The target is a DUF4258 domain-containing protein from Selenomonas.

Target sequence: MEIEDIRKVYADHGMKIVGHAERRMRERHIELYEIRDAILHGEIIEARYDEEPRPRYLILKAAKGCAPLHVILGVDWRTVDVITAYRPNPQKWDSTFRYRRD

Starting nanobody, numbered sequentially along the chain: EVQLVESGGGVVQPGRSLRLSCAASGFTFSRALMHWVRQAPGKGLEWIGNIYGGGYTYYNPSLKSLVTISRDDSTNTLYLQMNSLRAEDTAIYYCARTPPIVTPRNRGYFDSWGKGTLVTVSS

Predicted starting complex, target first:
């Protein structure tokens, strides 16, 4: 799916935050509005089509003067699951947070 | 071993329809993002469209009204239906697979291709 398709599924069906993702967001001080912002304004930087039960997409949201955010979504034509969210580690990611350093 | 084998090409008269097949093996076809691409004589590659594991499709806007991509996951087969064929549709037609993991470094890359099937549209 392209980012515009994910946005349409989100508009039609909302999102579901899975249990461990909810815990991780609390631990990492990531608010719900940041997840919505990443879906509505972020970009897909990785896609994993071999995941069960549905493909996973890594969303980057970065803006000038804001901390970058990574959100992993499990998405099909009816479902947007928030699998996890985190602040990308600059030792694992380049300065744009789009490319893995390894 | 990932293998993609196209079939159904041949000589066909203008205005006729043709359905191409692509037999897939060596991977989980039902989850793969699959594409059709063609190359007319003396020209570069032209992307026709794709189909996701859930059956959702995207098409090259210039070809959208002329082609339909479908899949049968029970037989691991990808299809291209072409209607109202014209001389400019003469090409080698390939099926191709998007890598299972796509990153910015390999976006737009196909990691497996078939050998192609020739379609000649001639009166």
């Amino acid at each position: 799916m392209e980012i515009e398709d994910i946005r349409k599924v989100y508009a039609d069906h909302g999102m579901k935050i899975v249990g461990h993702a909810e815990r991780r967001m609390r631990e990492r001080h990531i608010e719900l509005y940041e997840i919505r912002d990443a879906i509505l304004h972020g970009e897909i930087i990785e896609a994993r089509y071999d995941e069960e039960p549905r493909p996973r997409y890594l969303i980057l949201k970065a803006a000038k003067g804001c901390a970058p955010l990574h959100v992993i979504l499990g998405v099909d034509w009816r479902t947007v699951d928030v699998i996890t969210a985190y602040r990308p580690n600059p030792q694992k990611w380049d300065s744009t947070f789009r490319y893995r350093r390894d | 071993e990932v293998q993609l084998v196209e079939s159904g090409g041949g000589v066909v008269q203008p205005g006729r329809s043709l359905r191409l097949s692509c037999a897939a093996s060596g991977f989980t076809f039902s989850r793969a993002l699959m594409h059709w691409v063609r190359q007319a004589p003396g020209k570069g590659l032209e992307w026709i469209g794709n189909i996701y594991g859930g059956g959702y499709t995207y098409y090259n806007p210039s070809l959208k009204s002329l082609v339909t991509i479908s899949r049968d996951d029970s037989t691991n087969t990808l299809y291209l239906q072409m209607n109202s064929l014209r001389a400019e549709d003469t090409a080698i037609y390939y099926c191709a697979r998007t890598p299972p993991i796509v990153t910015p470094r390999n976006r737009g890359y196909f990691d497996s291709w078939g050998k192609g099937t020739l379609v000649t549209v001639s009166s």

All structures and outcomes here are computed predictions, and none has been confirmed by experiment.

Q: What does P100N, in the binder's CDR3, do to the starting design?

A: Predicted affinity decreases, so the starting design remains the template, the best design so far. Proline and asparagine both form a backbone hydrogen bond with target Y49 and rest against target D50. The contacts do not explain the loss, though proline's rigid ring may help hold the loop in shape.

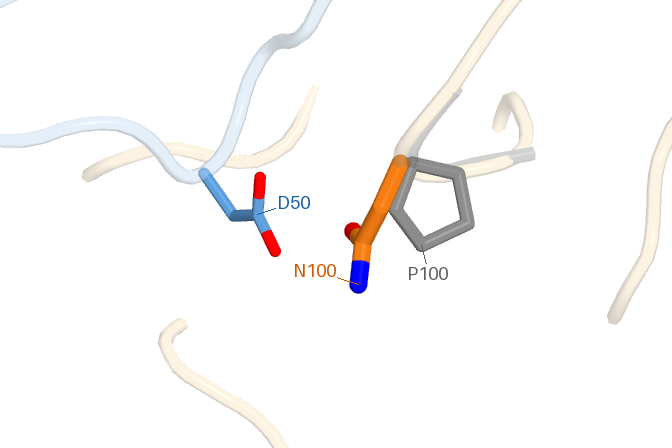
P100N near target D50, with the old side chain in gray, the new one in orange and target residues in blue. Each close-up shows one of several predicted models, with close polar atoms joined by dashes; a bond that most other predictions lack is treated as absent in the text.

Q: How does P104I, further along CDR3, fare?

A: It is expected to help and joins the template. Isoleucine keeps proline's contacts with target I45 and Y99, reaches target R98 and forms a backbone hydrogen bond with I45. Binder Y58 also settles against target D5. In this template, the gain may come from the wider packing and from a backbone NH, which proline lacks.

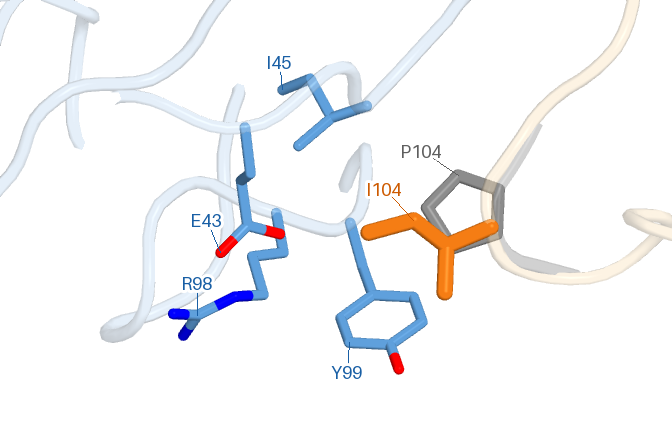
P104I with target E43, I45, R98 and Y99.

Q: What follows from V102Y in CDR3?

A: This substitution is expected to hurt and is dropped. Tyrosine retains valine's backbone bond to target A47 and its contact with Y49, and adds packing against target E46 and A47. Elsewhere, binder R31 and Y56 gain contacts, but binder P100 leaves target D50, and binder Y52 and R107 lose hydrogen bonds to the target backbone at M1 and I44. The bulky ring probably shifts the binder's overall fit.

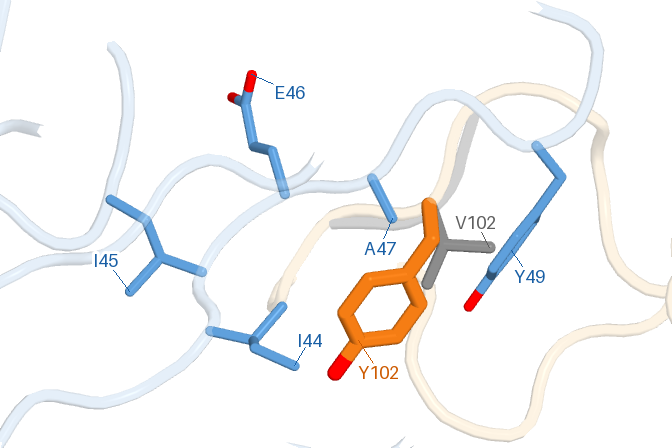
V102Y with target I44, I45, E46, A47 and Y49.

Q: What is the effect of R105I in CDR3?

A: Predicted affinity is about the same, and the template keeps R105. Either side chain lies against target Y99, which suggests that this contact does not need a positive charge.

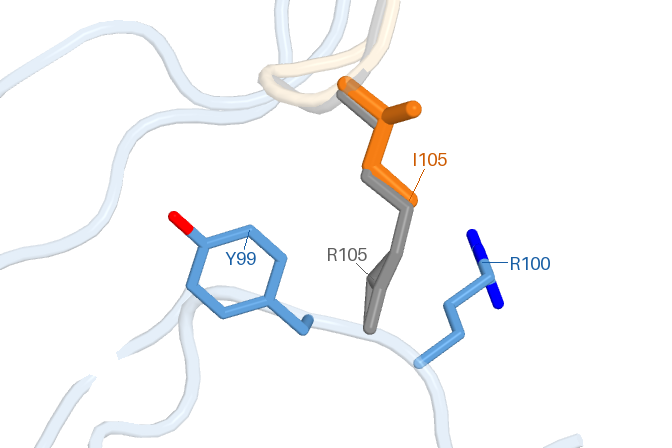
R105I with target Y99 and R100.

Q: How does the design respond to I104D in CDR3?

A: Predicted affinity decreases, so I104 stays. Aspartate forms a salt bridge with target R98 and still touches Y99, but gives up the packing and backbone bond with target I45. Binder Y58, T103 and R107 also lose contacts with target D5, E46 and I44, respectively. The new charge pair apparently cannot make up for these losses, and a carboxylate is a poor partner for the nonpolar I45.

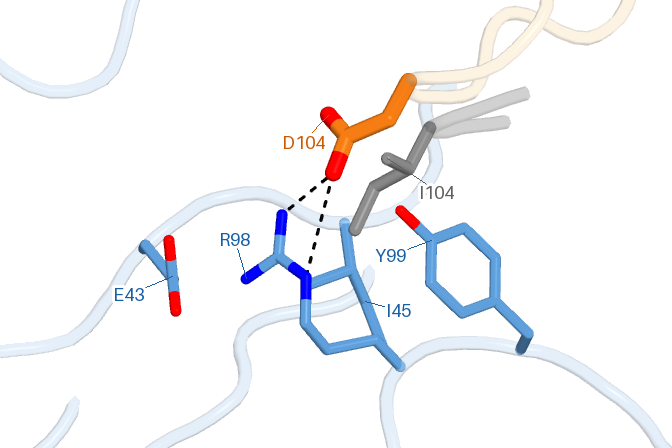
I104D with target E43, I45, R98 and Y99.

Q: What happens with I101Y in CDR3?

A: Predicted affinity increases, and Y101 is carried forward alongside I104. Isoleucine contacts only target R48. Tyrosine keeps that contact, lies against target E46, and hydrogen-bonds to target E46 and R100. It likely suits this charged patch because its ring can cover the carbon stems of the side chains while its hydroxyl engages their polar ends.

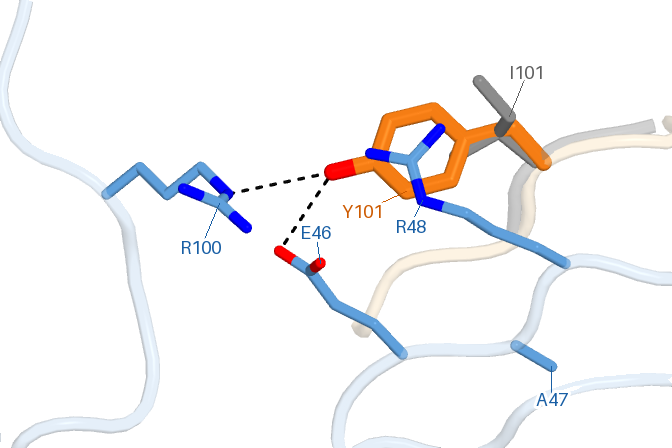
I101Y with target E46, A47, R48 and R100.

Q: What does Y56F do in the binder's CDR2?

A: It is expected to make little difference, and Y56 is retained. Tyrosine sits against target W77, whereas phenylalanine is modelled against target M1 and D5. The ring seems able to use either surface, with little need for its hydroxyl.

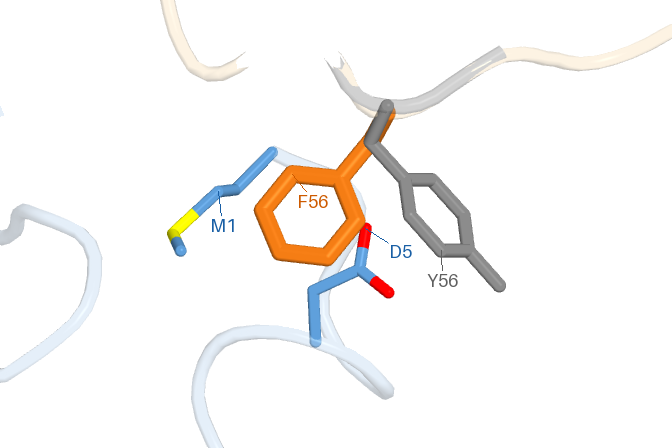
Y56F with target M1 and D5, the old binder overlaid on the new pose.

Q: How does P100Q in CDR3 compare with the template?

A: It is expected to hurt and is set aside. Glutamine preserves the backbone bond to target Y49 and the contact with D50, just as asparagine does, so the contacts again offer no explanation. Both amides are more flexible than proline, which supports the inference that loop rigidity matters here.

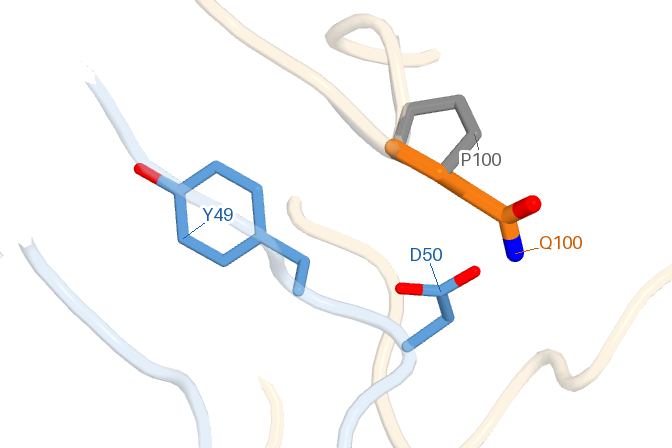
P100Q with target Y49 and D50.

Q: What comes of the trial of Y101D in CDR3?

A: Predicted affinity decreases sharply, and the template keeps Y101. The variant cannot be placed reliably on the target, so its contacts are unknown. Plausibly, the short aspartate cannot replace tyrosine's interactions with target E46, R48 and R100, and its negative charge is repelled by E46.

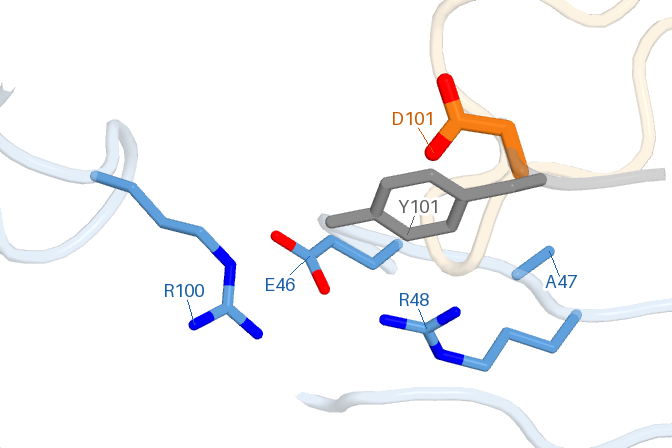
Y101D with target E46, A47, R48 and R100, the variant overlaid on the earlier design's pose.

Q: What is the outcome of R31Y in the binder's CDR1?

A: Predicted affinity holds roughly steady, and R31 stays. Arginine touches target D50, forms a salt bridge with target E52 and hydrogen-bonds to the backbone of target P53. Tyrosine instead lies against D50 and E52 and hydrogen-bonds to E52. This acidic target loop appears to accept a neutral donor about as well as a charged one.

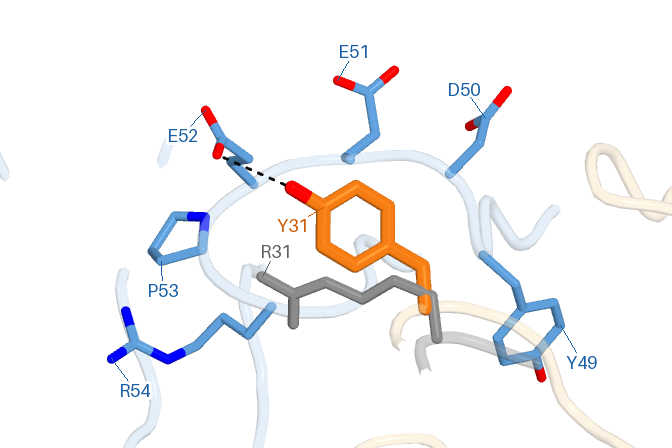
R31Y with the target residues from Y49 to R54.

Q: How does Y52F in CDR2 fare?

A: It is expected to be neutral and is not adopted. Phenylalanine still rests on target M1, but loses tyrosine's hydrogen bond to the M1 backbone and its contact with target Y49. Those interactions seem to contribute little in this template.

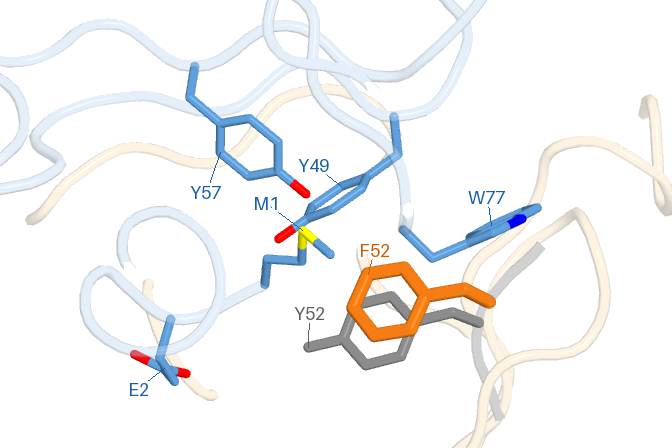
Y52F with target M1, E2, Y49, Y57 and W77.

Q: What happens when I104P restores the starting residue at this CDR3 position?

A: Predicted affinity is essentially unchanged, and the template keeps I104. Proline contacts target I45 and Y99 but loses the backbone bond to I45 and the contact with target R98. Meanwhile, binder Y52 gains packing against target E2, and binder Y56 against target D5. Isoleucine's earlier advantage thus seems to depend on context: with binder Y101 now securing the loop, it may matter less, or the CDR2 contacts may compensate.

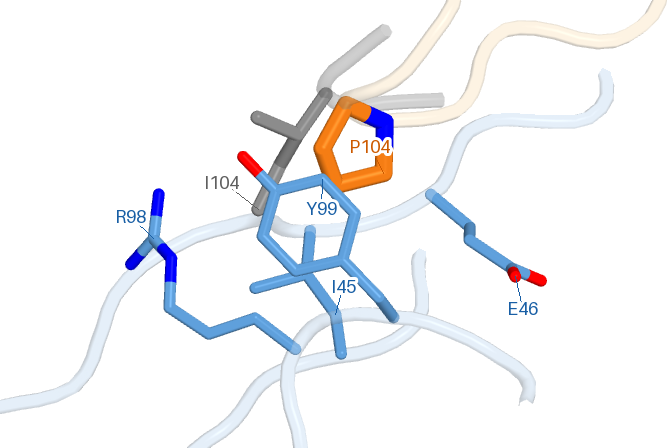
I104P with target I45, E46, R98 and Y99.

Q: What does R105T do in CDR3?

A: No real change in affinity is predicted, so R105 remains. Threonine touches target Y99, as arginine and isoleucine do. Since charged, nonpolar and small polar residues perform alike, this position appears tolerant.

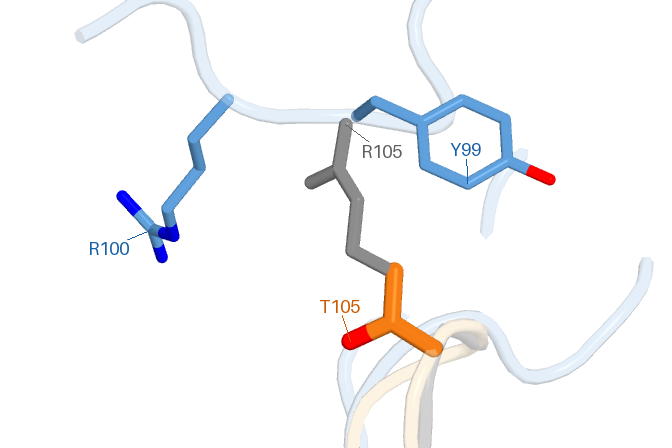
R105T with target Y99 and R100.

Q: How does the design respond to L33P in CDR1?

A: The substitution is expected to help, and P33 enters the template with Y101 and I104. Both leucine and proline lie against target Y49, so the contacts change elsewhere. Binder R31 gains a hydrogen bond to the Y49 backbone and a contact with target P55, while binder Y52 comes to rest on target E2. The smaller, stiffer proline may let these nearby residues sit closer to the target.

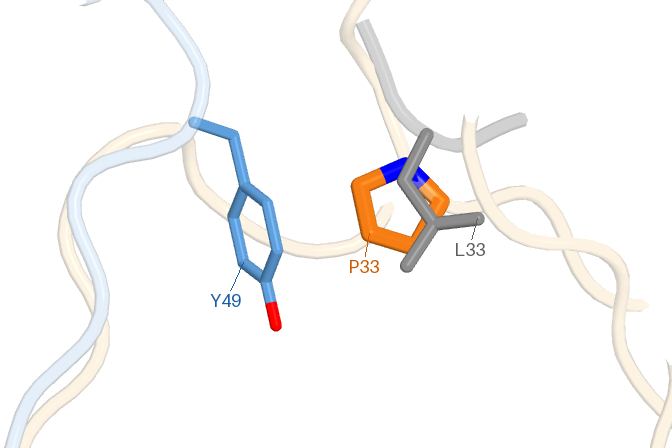
L33P with target Y49.

Q: What is the effect of V102I in CDR3?

A: Predicted affinity decreases, and V102 is kept. Isoleucine maintains the backbone bond to target A47 but loses valine's packing against target Y49, and binder R31 loses its bond to the Y49 backbone. Together with V102Y, this suggests a snug site where even one extra carbon disturbs the fit.

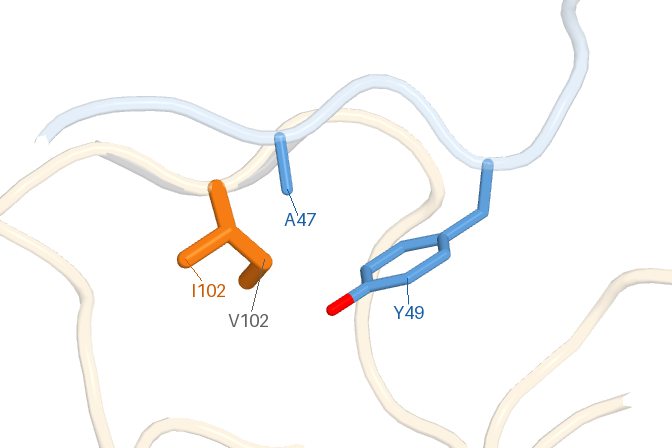
V102I with target A47 and Y49.

Q: What happens when Y101I returns this CDR3 position to its starting residue?

A: The reversal is expected to hurt, so Y101 stays. Isoleucine retains only the contact with target R48, giving up the packing against target E46 and the hydrogen bonds to target E46 and R100. Binder R31 again loses its bond to the backbone of target Y49. This strengthens the inference that tyrosine's combination of ring and hydroxyl suits the site.

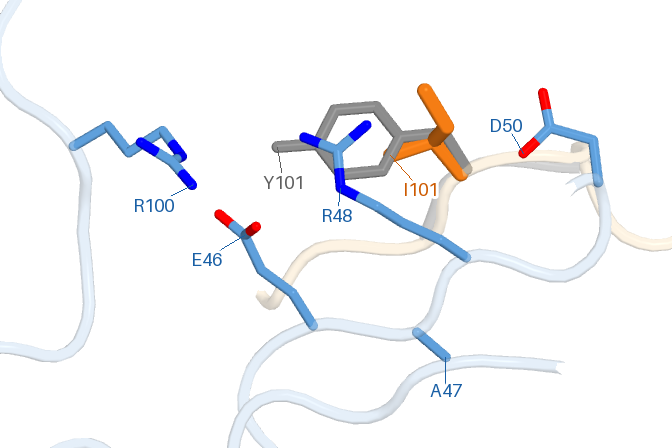
Y101I with target E46, A47, R48, D50 and R100.

The best design overall carries L33P, I101Y and P104I. Its predicted affinity is far higher than that of the starting design, and its interface is modelled with confidence.

Final sequence: EVQLVESGGGVVQPGRSLRLSCAASGFTFSRAPMHWVRQAPGKGLEWIGNIYGGGYTYYNPSLKSLVTISRDDSTNTLYLQMNSLRAEDTAIYYCARTPPYVTIRNRGYFDSWGKGTLVTVSS

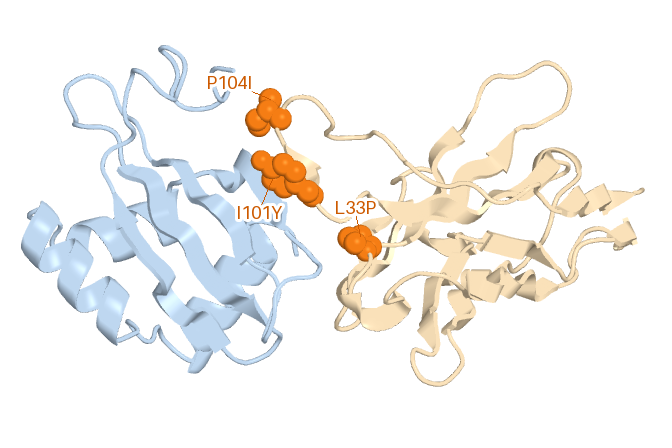
The whole final complex, with the target in pale blue, the binder in pale orange and the side chains changed by L33P, I101Y and P104I as orange spheres.

The predictions favor a binder whose CDR3 runs along the target from I45 to Y49, with binder P100, V102 and I104 pairing backbone to backbone with target Y49, A47 and I45. In this loop they favor rigid proline at 100, compact valine at 102, and tyrosine at 101 to engage target E46, R48 and R100. Binder position 104 does best with a nonpolar side chain against target I45 and Y99, although proline matches isoleucine once Y101 is present. In CDR1, they favor proline over leucine at 33, beside target Y49.

There appears to be more freedom at binder position 31, where arginine or tyrosine serves, at 52 and 56, where either hydroxyl can be removed individually, and at 105. The changes to avoid, by these predictions, are flexible amides at 100, side chains larger than valine at 102, aspartate at 104 and the loss of tyrosine at 101, above all to aspartate.